Burying nonpolar side chains can hold two proteins together, but burying a charge without a partner is costly. The site studied here posed both problems at once, with aliphatic and aromatic side chains lying among lysines and arginines. It belonged to an HNH endonuclease signature motif containing protein from Enterobacter cloacae, and the binder was a helical minibinder of 90 residues. All structures and binding effects described here were model predictions, not experimental findings.

Target sequence: MFAPSLAKRPNSESFGEVYNYLGKVRGETKLLNNIEVKEINYIKRDPSETMLLRKEFNNTVRKKFLNQLSNSSDAANVFEPSDLFKMSKGTVPDGWEVHHKLPLDDGGTNAFDNLSLIEKEPFHKVLTNMQRTSTRGMLPGDSKVTPWVMPTGSIYPLK

Starting binder: LMTEEQLQELKDDLVKTLEAYNKLVGSPIVQEAINVVKSATLDNSEKARKQMEVLVNKASGKDRYETARHKLILGGALIEAEDEAAAANQ

A model of the two together, with the target as the first chain:
């Protein structure tokens, strides 16, 4: 019988739980709310494919994502009207970047649910370093099943 | 800047949370993970990260989740400390 949701079972091998986490960034304690750890089937992407997806992201997808996000209540709670206007025109607010939850090099896509507008300092750095623990030394085509850390929403952090 | 003192404080926090979990379950795999966190340093960073990966692969269920979470936090901190040390020496 088909289960229509992605709900996790209590004894599941899934790591997809949303939880609060207290961590450290450059020696300072920071709260990392709304972070999930998911087990993924990781495949290191070929650089030529990554380049094509990167061009698509840079030329088109990033603007559309920011424009759509600028209309959301979450964005209204985080950003001042001048930043919301910039986002509506496809411009990233100062101090932020659009991050792939699973990076393109790591097999991720340009789908909006794989994107998050994330504050560069300190949160993007912390998340990237955690992800790097699993990927160091891998070559294109290499694969493994590995836990992967990512924010759960489209804006990180929320206010 | 990640100092040895700050790394030790992070490691102490990780040990505390993992020991609290393991009081409930008594897992030998989780105990090995606790020991890896305690012994991790910048000098043995790659070894520590690989040891944690092995323990994650041996674990299942909640033990695997907790071990994986601690692996990721420890590994990220060790990488940050390595990057900071490299930047200071350039």
């Amino acid at each position: 019988m088909f289960a229509p949701s992605l709900a996790k079972r209590p004894n599941s091998e899934s790591f997809g739980e949303v939880y609060n986490y207290l961590g450290k960034v450059r020696g300072e304690t920071k709260l990392l709310n709304n972070i999930e750890v998911k087990e993924i089937n990781y495949i290191k992407r070929d650089p030529s494919e990554t380049m094509l997806l990167r061009k698509e992201f840079n030329n088109t997808v990033r603007k559309k994502f920011l424009n759509q996000l600028s209309n959301s209540s979450d964005a209204a709670n985080v950003f001042e009207p001048s930043d919301l206007f910039k986002m509506s025109k496809g411009t990233v607010p100062d101090g932020w970047e659009v991050h792939h939850k699973l990076p393109l090099d790591d097999g991720g896509t340009n789908a909006f649910d794989n994107l998050s507008l994330i504050e560069k300092e300190p949160f993007h750095k912390v998340l990237t370093n955690m992800q790097r623990t699993s990927t160091r030394g891998m070559l294109p085509g290499d694969s493994k099943v590995t836990p992967w850390v990512m924010p759960t929403g489209s804006i990180y952090p929320l206010k | 800047l990640m100092t040895e003192e700050q790394l030790q404080e992070l490691k102490d926090d990780l040990v505390k949370t993992l020991e609290a979990y393991n009081k409930l379950v008594g897992s030998p795999i989780v105990q090995e993970a606790i020991n890896v966190v305690k012994s991790a340093t910048l000098d043995n960073s790659e070894k520590a990260r690989k040891q944690m990966e092995v323990l994650v692969n041996k674990a299942s269920g909640k033990d695997r989740y907790e071990t994986a979470r601690h692996k990721l936090i420890l590994g990220g901190a060790l990488i940050e400390a390595e990057d900071e040390a490299a930047a200071a020496n350039q």

The starting design met the target mainly through helix 4, with help from helices 1 and 3. Each mutant was made from the current lead and compared with it. All mutations were in the binder.

## Mutant 1

Leu72→Met, Glu82→Gln and Asp83→Tyr all fell in helix 4. Leu72 had rested against target Val37 and Met130, while Glu82 and Asp83 had formed salt bridges with target Arg136 and Arg132, respectively. In this variant, the binder's predicted hold on the target was much weaker, and the starting design remained the lead.

No reliable binding arrangement emerged. Removing acids that faced arginines was a plausible cause, though the more flexible methionine could also have contributed.

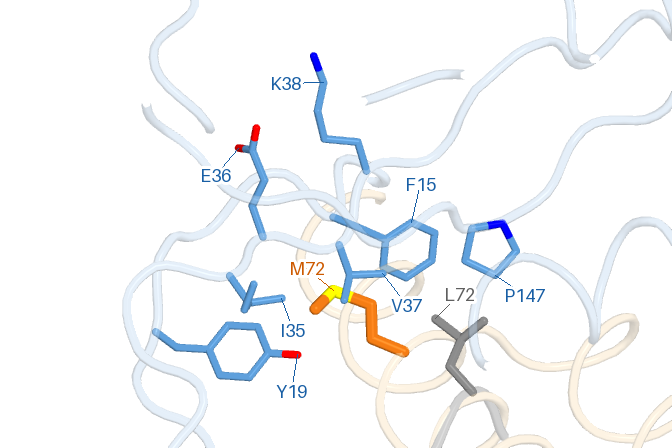
Leu72→Met overlaid on the earlier pose near target Phe15, Val37 and Pro147, with the old side chain gray, the new one orange and target residues blue. Dashes in these pictures mark polar contacts in a single prediction; a bond that most other predictions lack is treated as absent in the text.

## Mutant 2

Arg69→Leu replaced a long, charged helix 4 side chain that had lain against target Tyr19. Upon this mutation, the modelled complex formed far more readily, and the mutant became the current lead.

Leu69 kept the Tyr19 contact and also reached target Val37. As the binder shifted, its Asp13 hydrogen-bonded to the backbone of target Lys24, its Val56 met target Pro147, and its Lys62 paired with target Glu17. Some contacts were lost, including the salt bridge from binder Glu9 to target Lys24. Removing a charge beside nonpolar surface probably let the helix settle more favorably.

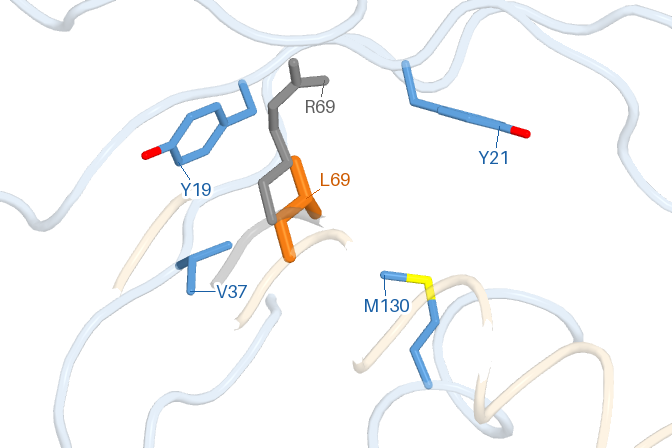
Arg69→Leu beside target Tyr19, Tyr21, Val37 and Met130.

## Mutant 3

Leu14→Phe in helix 1 was combined with Ile73→Lys and Asp83→Lys in helix 4. Leu14 and Ile73 had both touched target Tyr21, Ile73 had also touched target Met130, and Asp83 had paired with target Arg132. With these mutations, predicted binding was far poorer, and none was kept.

The binder could not be placed with confidence. One lysine introduced charge at a hydrophobic contact, and the other turned an attraction to Arg132 into a likely repulsion. Either could have been responsible, as could the bulkier phenylalanine.

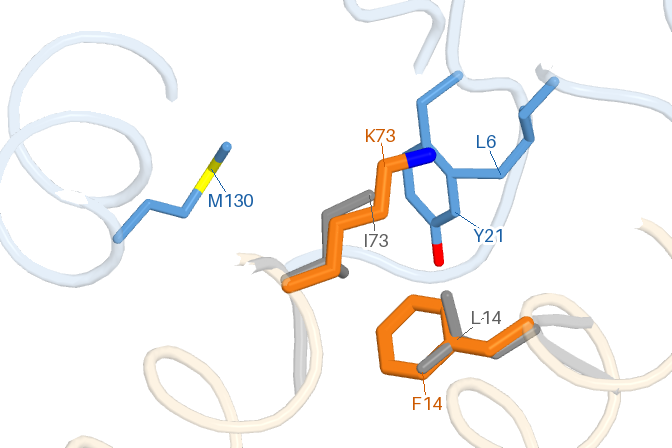
Ile73→Lys and Leu14→Phe overlaid on the earlier pose, with target Leu6, Tyr21 and Met130.

## Mutant 4

Tyr65→Phe, Glu66→Trp and Glu80→Gln altered helix 4. Tyr65 had contacted target Glu17, Tyr19 and Glu39, Glu66 had touched target Tyr19, and Glu80 had formed a salt bridge with target Arg26. In this variant, the computed hold on the target was weaker, so the lead stood.

In the shifted pose, Phe65 lay against target Ser14 and Tyr19, Trp66 found no lasting partner, and Gln80 only grazed the target. The binder also lost its Asp13 hydrogen bond and Val56 contact. The tryptophan apparently added bulk without useful burial while an ion pair was given up, but the individual effects could not be separated.

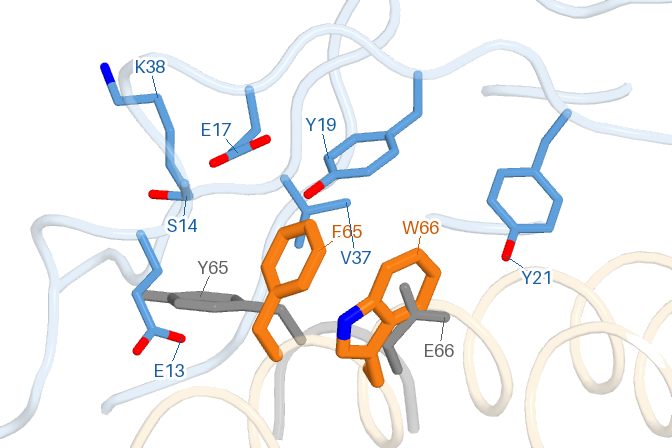
Tyr65→Phe and Glu66→Trp near target Ser14, Glu17, Tyr19 and Val37.

## Mutant 5

Arg49→Lys in helix 3 accompanied Leu69→Met and Ile79→Ala in helix 4. Arg49 had sat against the like-charged target Arg136, Leu69 against target Tyr19 and Val37, and Ile79 against target Arg132, Thr133 and Arg136. Upon these mutations, the complex was predicted to form far less readily, and they were discarded.

The model offered no dependable pose. Arginine stems and the threonine methyl provide nonpolar surface that an isoleucine can cover and an alanine largely cannot. That loss may have mattered, although the other mutations were not cleared.

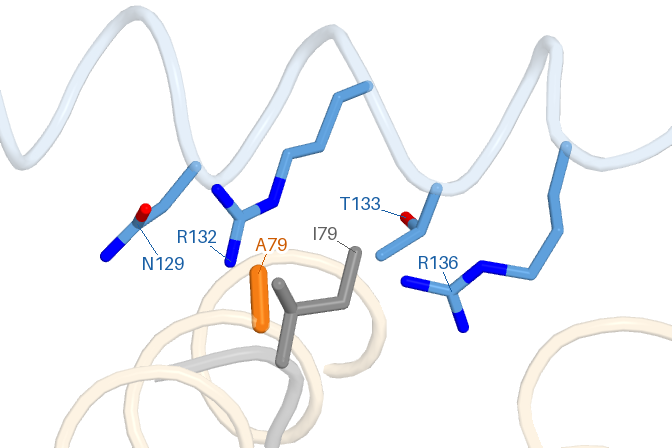
Ile79→Ala with target Asn129, Arg132, Thr133 and Arg136.

## Mutant 6

Thr17→Arg, Arg49→Gln and Arg64→Leu lay in helices 1, 3 and 4, respectively. Thr17 had made no persistent target contact, Arg49 had adjoined target Arg136, and Arg64 had touched target Pro147 and formed a salt bridge with target Glu39. With this set, binding was expected to be much poorer, and the lead was unchanged.

Where the binder sat became uncertain. Leucine could not replace the ion pair with Glu39, which offered one explanation. Any relief from removing the positive charge at position 49 did not rescue the combination.

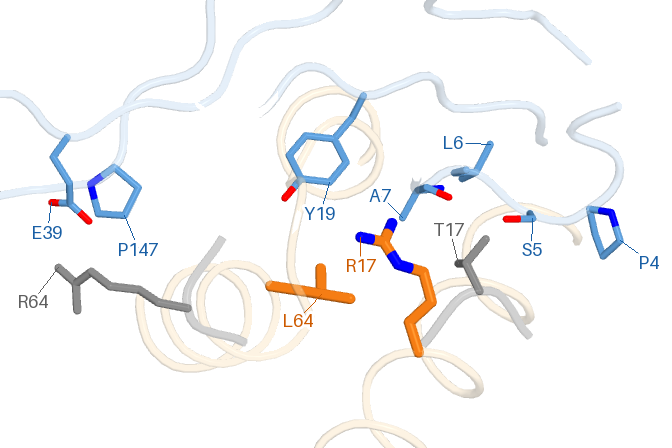
Arg64→Leu and Thr17→Arg overlaid on the earlier pose, near target Leu6, Tyr19, Glu39 and Pro147.

## Mutant 7

Ile73→Val trimmed one carbon from a helix 4 residue touching target Tyr21 and Met130. In the Ile73→Val variant, the predicted hold on the target was weaker, and the mutation was not kept.

Val73 still reached both partners. Elsewhere the binder regained the salt bridge from Glu9 to target Lys24, but lost the Asp13 hydrogen bond, the contact of Arg64 with target Pro147, and that of Tyr65 with target Glu39. In this setting, the smaller side chain may have supported neighboring contacts less well.

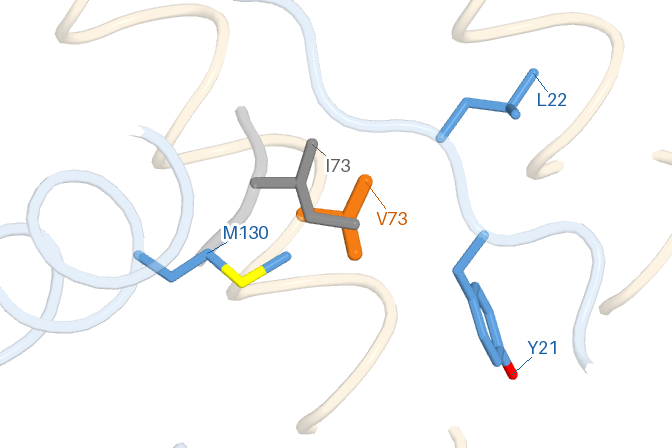
Ile73→Val beside target Tyr21, Leu22 and Met130.

## Mutant 8

Asp13→Ile in helix 1 was paired with Ile79→Glu in helix 4. Asp13 had touched target Gly23 and hydrogen-bonded to the backbone of target Lys24, and Ile79 had covered target Arg132, Thr133 and Arg136. Upon these mutations, the computed complex formed much less readily, and both were dropped.

No trustworthy pose was found. Glutamate might seem suited to nearby arginines, but like the earlier alanine it sacrificed nonpolar coverage. Isoleucine at position 13 also could not make the hydrogen bond, so the cause remained ambiguous.

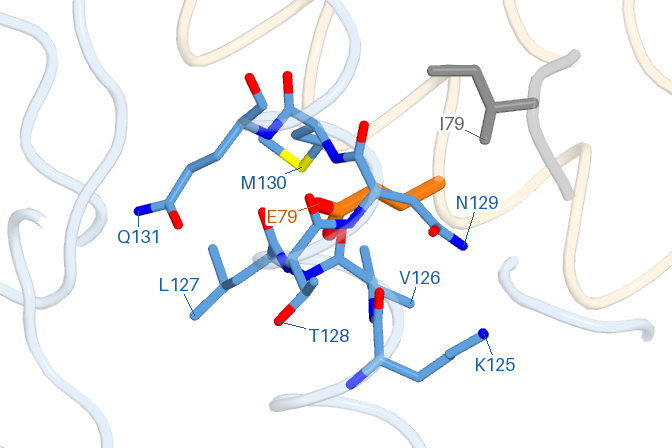
Ile79→Glu overlaid on the earlier pose, near target Lys125, Asn129 and Met130.

## Mutant 9

Tyr65→Leu, Leu72→Phe and Ile73→Val reshaped helix 4. Tyr65 had touched target Glu17, Tyr19 and Glu39, Leu72 had touched target Met130, Thr133 and Val149, and Ile73 had touched target Tyr21 and Met130. With these mutations, predicted binding was better, and all three passed into the new lead.

The binder repositioned, with Leu65 against target Val37 and Phe72 spanning target Val37, Met130, Pro147, Trp148 and Val149. Val73 only brushed its partners. Binder Arg64 and Lys71 gained hydrogen bonds to the target's Val145 backbone and Ser134, respectively, while the Asp13 hydrogen bond disappeared. Fuller coverage of the hydrophobic patch by the phenyl ring was a likely contributor, though not isolated. Val73, unfavorable alone, was either outweighed or better suited to the new pose.

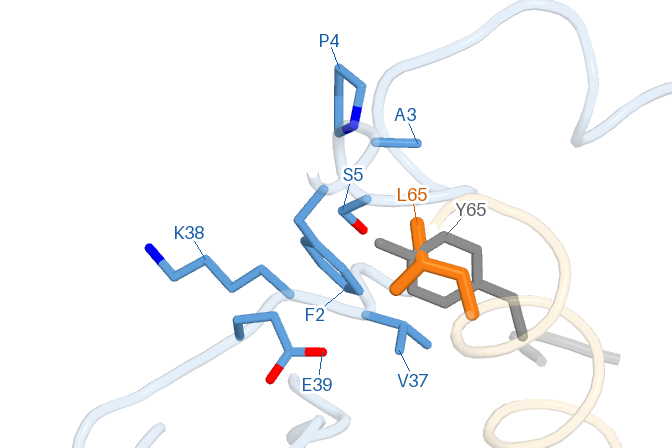
Tyr65→Leu near target Pro4, Val37, Lys38 and Glu39.

## Mutant 10

Leu65→Phe, Phe72→Leu and Glu80→Gln again changed helix 4. Leu65 had touched target Val37, Phe72 had covered the patch around target Trp148, and Glu80 had hydrogen-bonded to target Asn129. In this variant, the modelled hold on the target was much weaker, and the lead was retained.

Phe65 scarcely reached Val37, Leu72 kept only target Met130 and Val149, and Gln80 lay against target Lys125. As the pose moved, binder Arg64 lost its contacts with target Glu39, Val145 and Pro147. Swapping the ring and the leucine preserved composition but apparently spoiled the fit, with Gln80 a possible further cost.

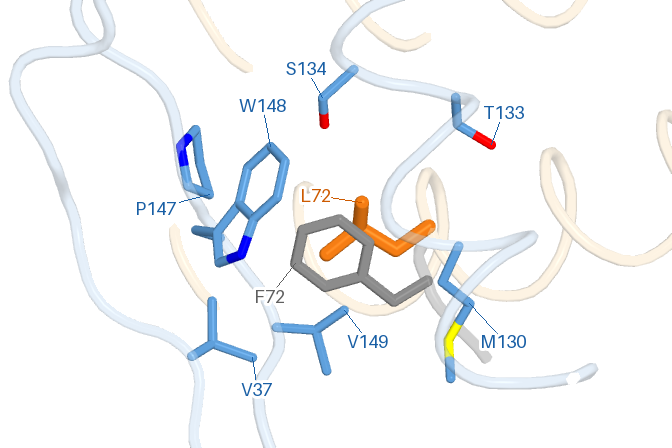
Phe72→Leu with target Val37, Met130, Pro147, Trp148 and Val149.

## Mutant 11

Glu46→Lys in helix 3 came with Leu69→Ile in helix 4. Glu46 had formed a salt bridge with target Arg136, and Leu69 had contacted target Phe15, Tyr19 and Val37. Upon these mutations, the complex was predicted to form more readily, and the mutant became the current lead.

Lys46 now sat near the like charge of Arg136, and Ile69 had no steady target partner. The pose shifted, bringing binder Lys71 against target Thr133. These contacts did not explain the gain, since both local changes looked like losses.

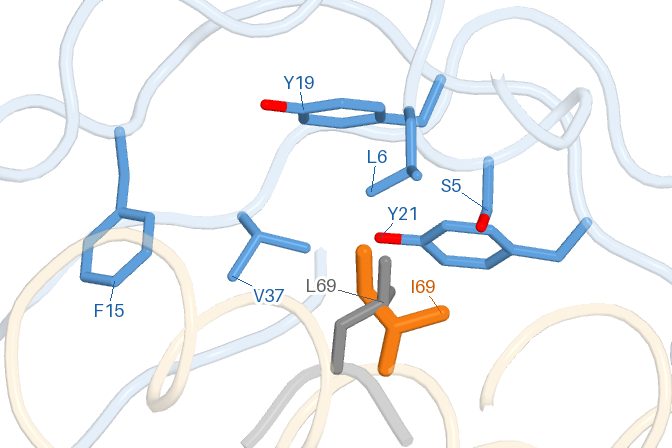
Leu69→Ile near target Phe15, Tyr19, Tyr21 and Val37.

## Mutant 12

Leu65→Asp changed a helix 4 residue that by then lay against target Arg9, Phe15 and Val37. With this mutation, binding was expected to be far poorer, and Leu65 stayed.

The model could not settle on a pose. A short carboxylate beside Phe15 and Val37 would shed water while offering little hydrophobic contact, a cost that nearby Arg9 apparently did not repay.

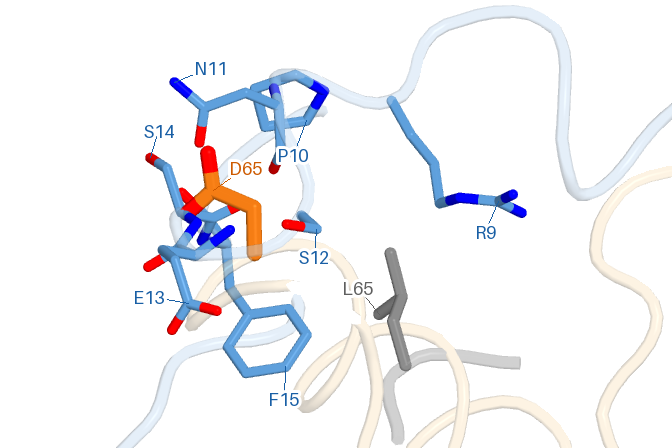
Leu65→Asp overlaid on the earlier pose, near target Arg9, Ser12 and Phe15.

## Mutant 13

Tyr21→Ala in the binder's helix 1 joined Leu65→Phe and Asp83→Ile in helix 4. Binder Tyr21 had no regular target contact, Leu65 had touched target Arg9, Phe15 and Val37, and Asp83 had paired with target Arg132. In this variant, the predicted hold on the target was much weaker, and nothing was carried forward.

Neither Ala21 nor Ile83 engaged the target consistently. Phe65 met target Phe15 and Pro147 in a shifted pose, and binder Glu66 lost its salt bridge with target Arg9. The ring may have displaced the helix, while isoleucine forfeited the Arg132 pairing. Removing binder Tyr21 could also have disturbed the binder's own fold.

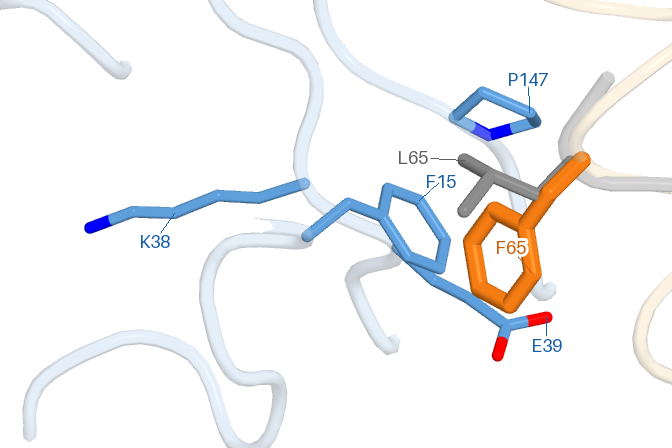
Leu65→Phe with the old binder overlaid on the new pose, near target Phe15, Glu39 and Pro147.

## Mutant 14

Glu84→Tyr altered a residue late in helix 4 that had made no sustained target contact. Upon this mutation, the modelled complex formed far less readily, and the lead stood.

No credible pose remained, and the contacts gave no explanation. Losing negative charge near a basic surface, or disturbing the helix end, were only possibilities.

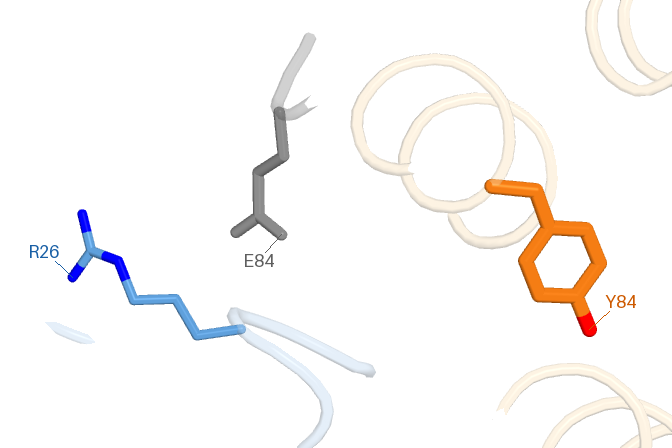
Glu84→Tyr overlaid on the earlier pose, with target Arg26.

## Mutant 15

Ile69→Leu and His70→Lys changed adjacent helix 4 residues, neither of which had steadily touched the target. With both mutations, predicted binding was much poorer, and neither was kept.

The binder's placement was again unreliable. Because leucine had served at position 69 in earlier leads, suspicion fell on the added charge of Lys70. Its effect was not isolated, however, and the surroundings of position 69 had since changed.

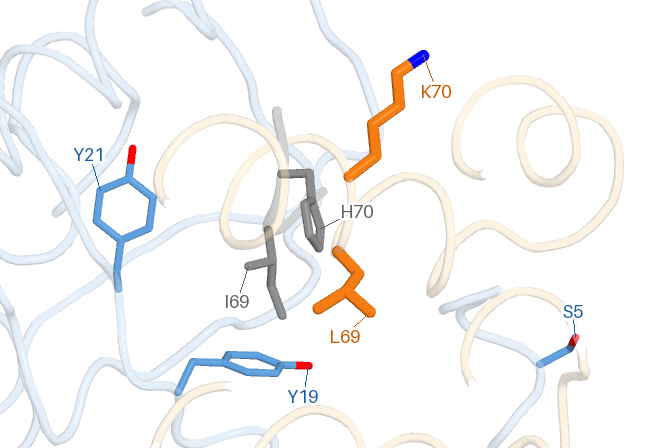
Ile69→Leu and His70→Lys near target Ser5, Tyr19 and Tyr21.

## What the predictions favored

The best design was mutant 11, which differed from the start by Glu46→Lys, Tyr65→Leu, Arg69→Ile, Leu72→Phe and Ile73→Val. Its interface was modelled with confidence, and its predicted binding was far better than that of the starting design.

Final binder: LMTEEQLQELKDDLVKTLEAYNKLVGSPIVQEAINVVKSATLDNSKKARKQMEVLVNKASGKDRLETAIHKFVLGGALIEAEDEAAAANQ

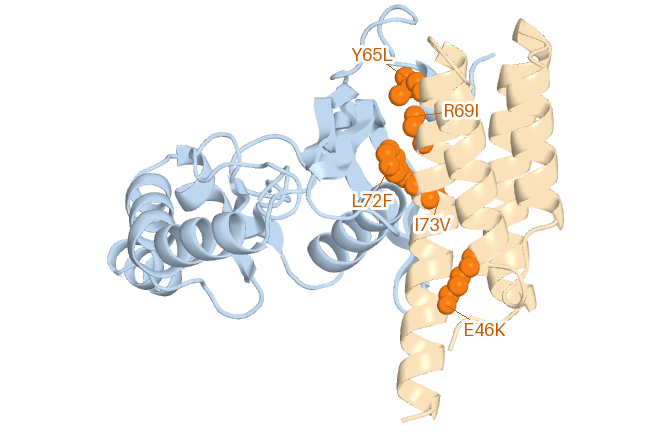
The whole final complex, with the target pale blue, the binder pale orange and side chains that differ from the start shown as orange spheres.

The predictions favored a hydrophobic face on helix 4. Binder Phe72 covered target Val37, Met130, Pro147, Trp148 and Val149, while binder Leu65 met target Phe15 and Val37, and binder Ile79 lay across target Asn129, Arg132 and Thr133. Position 69 did best with a branched aliphatic side chain, and position 73 stayed aliphatic against target Tyr21.

Around this face, the favored design matched charges, pairing binder Arg64 with target Glu39, Glu66 with target Arg9, Glu80 with target Lys125, Asp83 with target Arg132, and Glu53 with target Lys144. Binder Lys71 added a hydrogen bond to target Ser134.

Single mutations argued against aspartate at binder position 65, arginine at 69 and tyrosine at 84. Combined mutations suggested, less firmly, avoiding phenylalanine at 65, lysine at 73, alanine or glutamate at 79, and the loss of charge at 64, 80 or 83.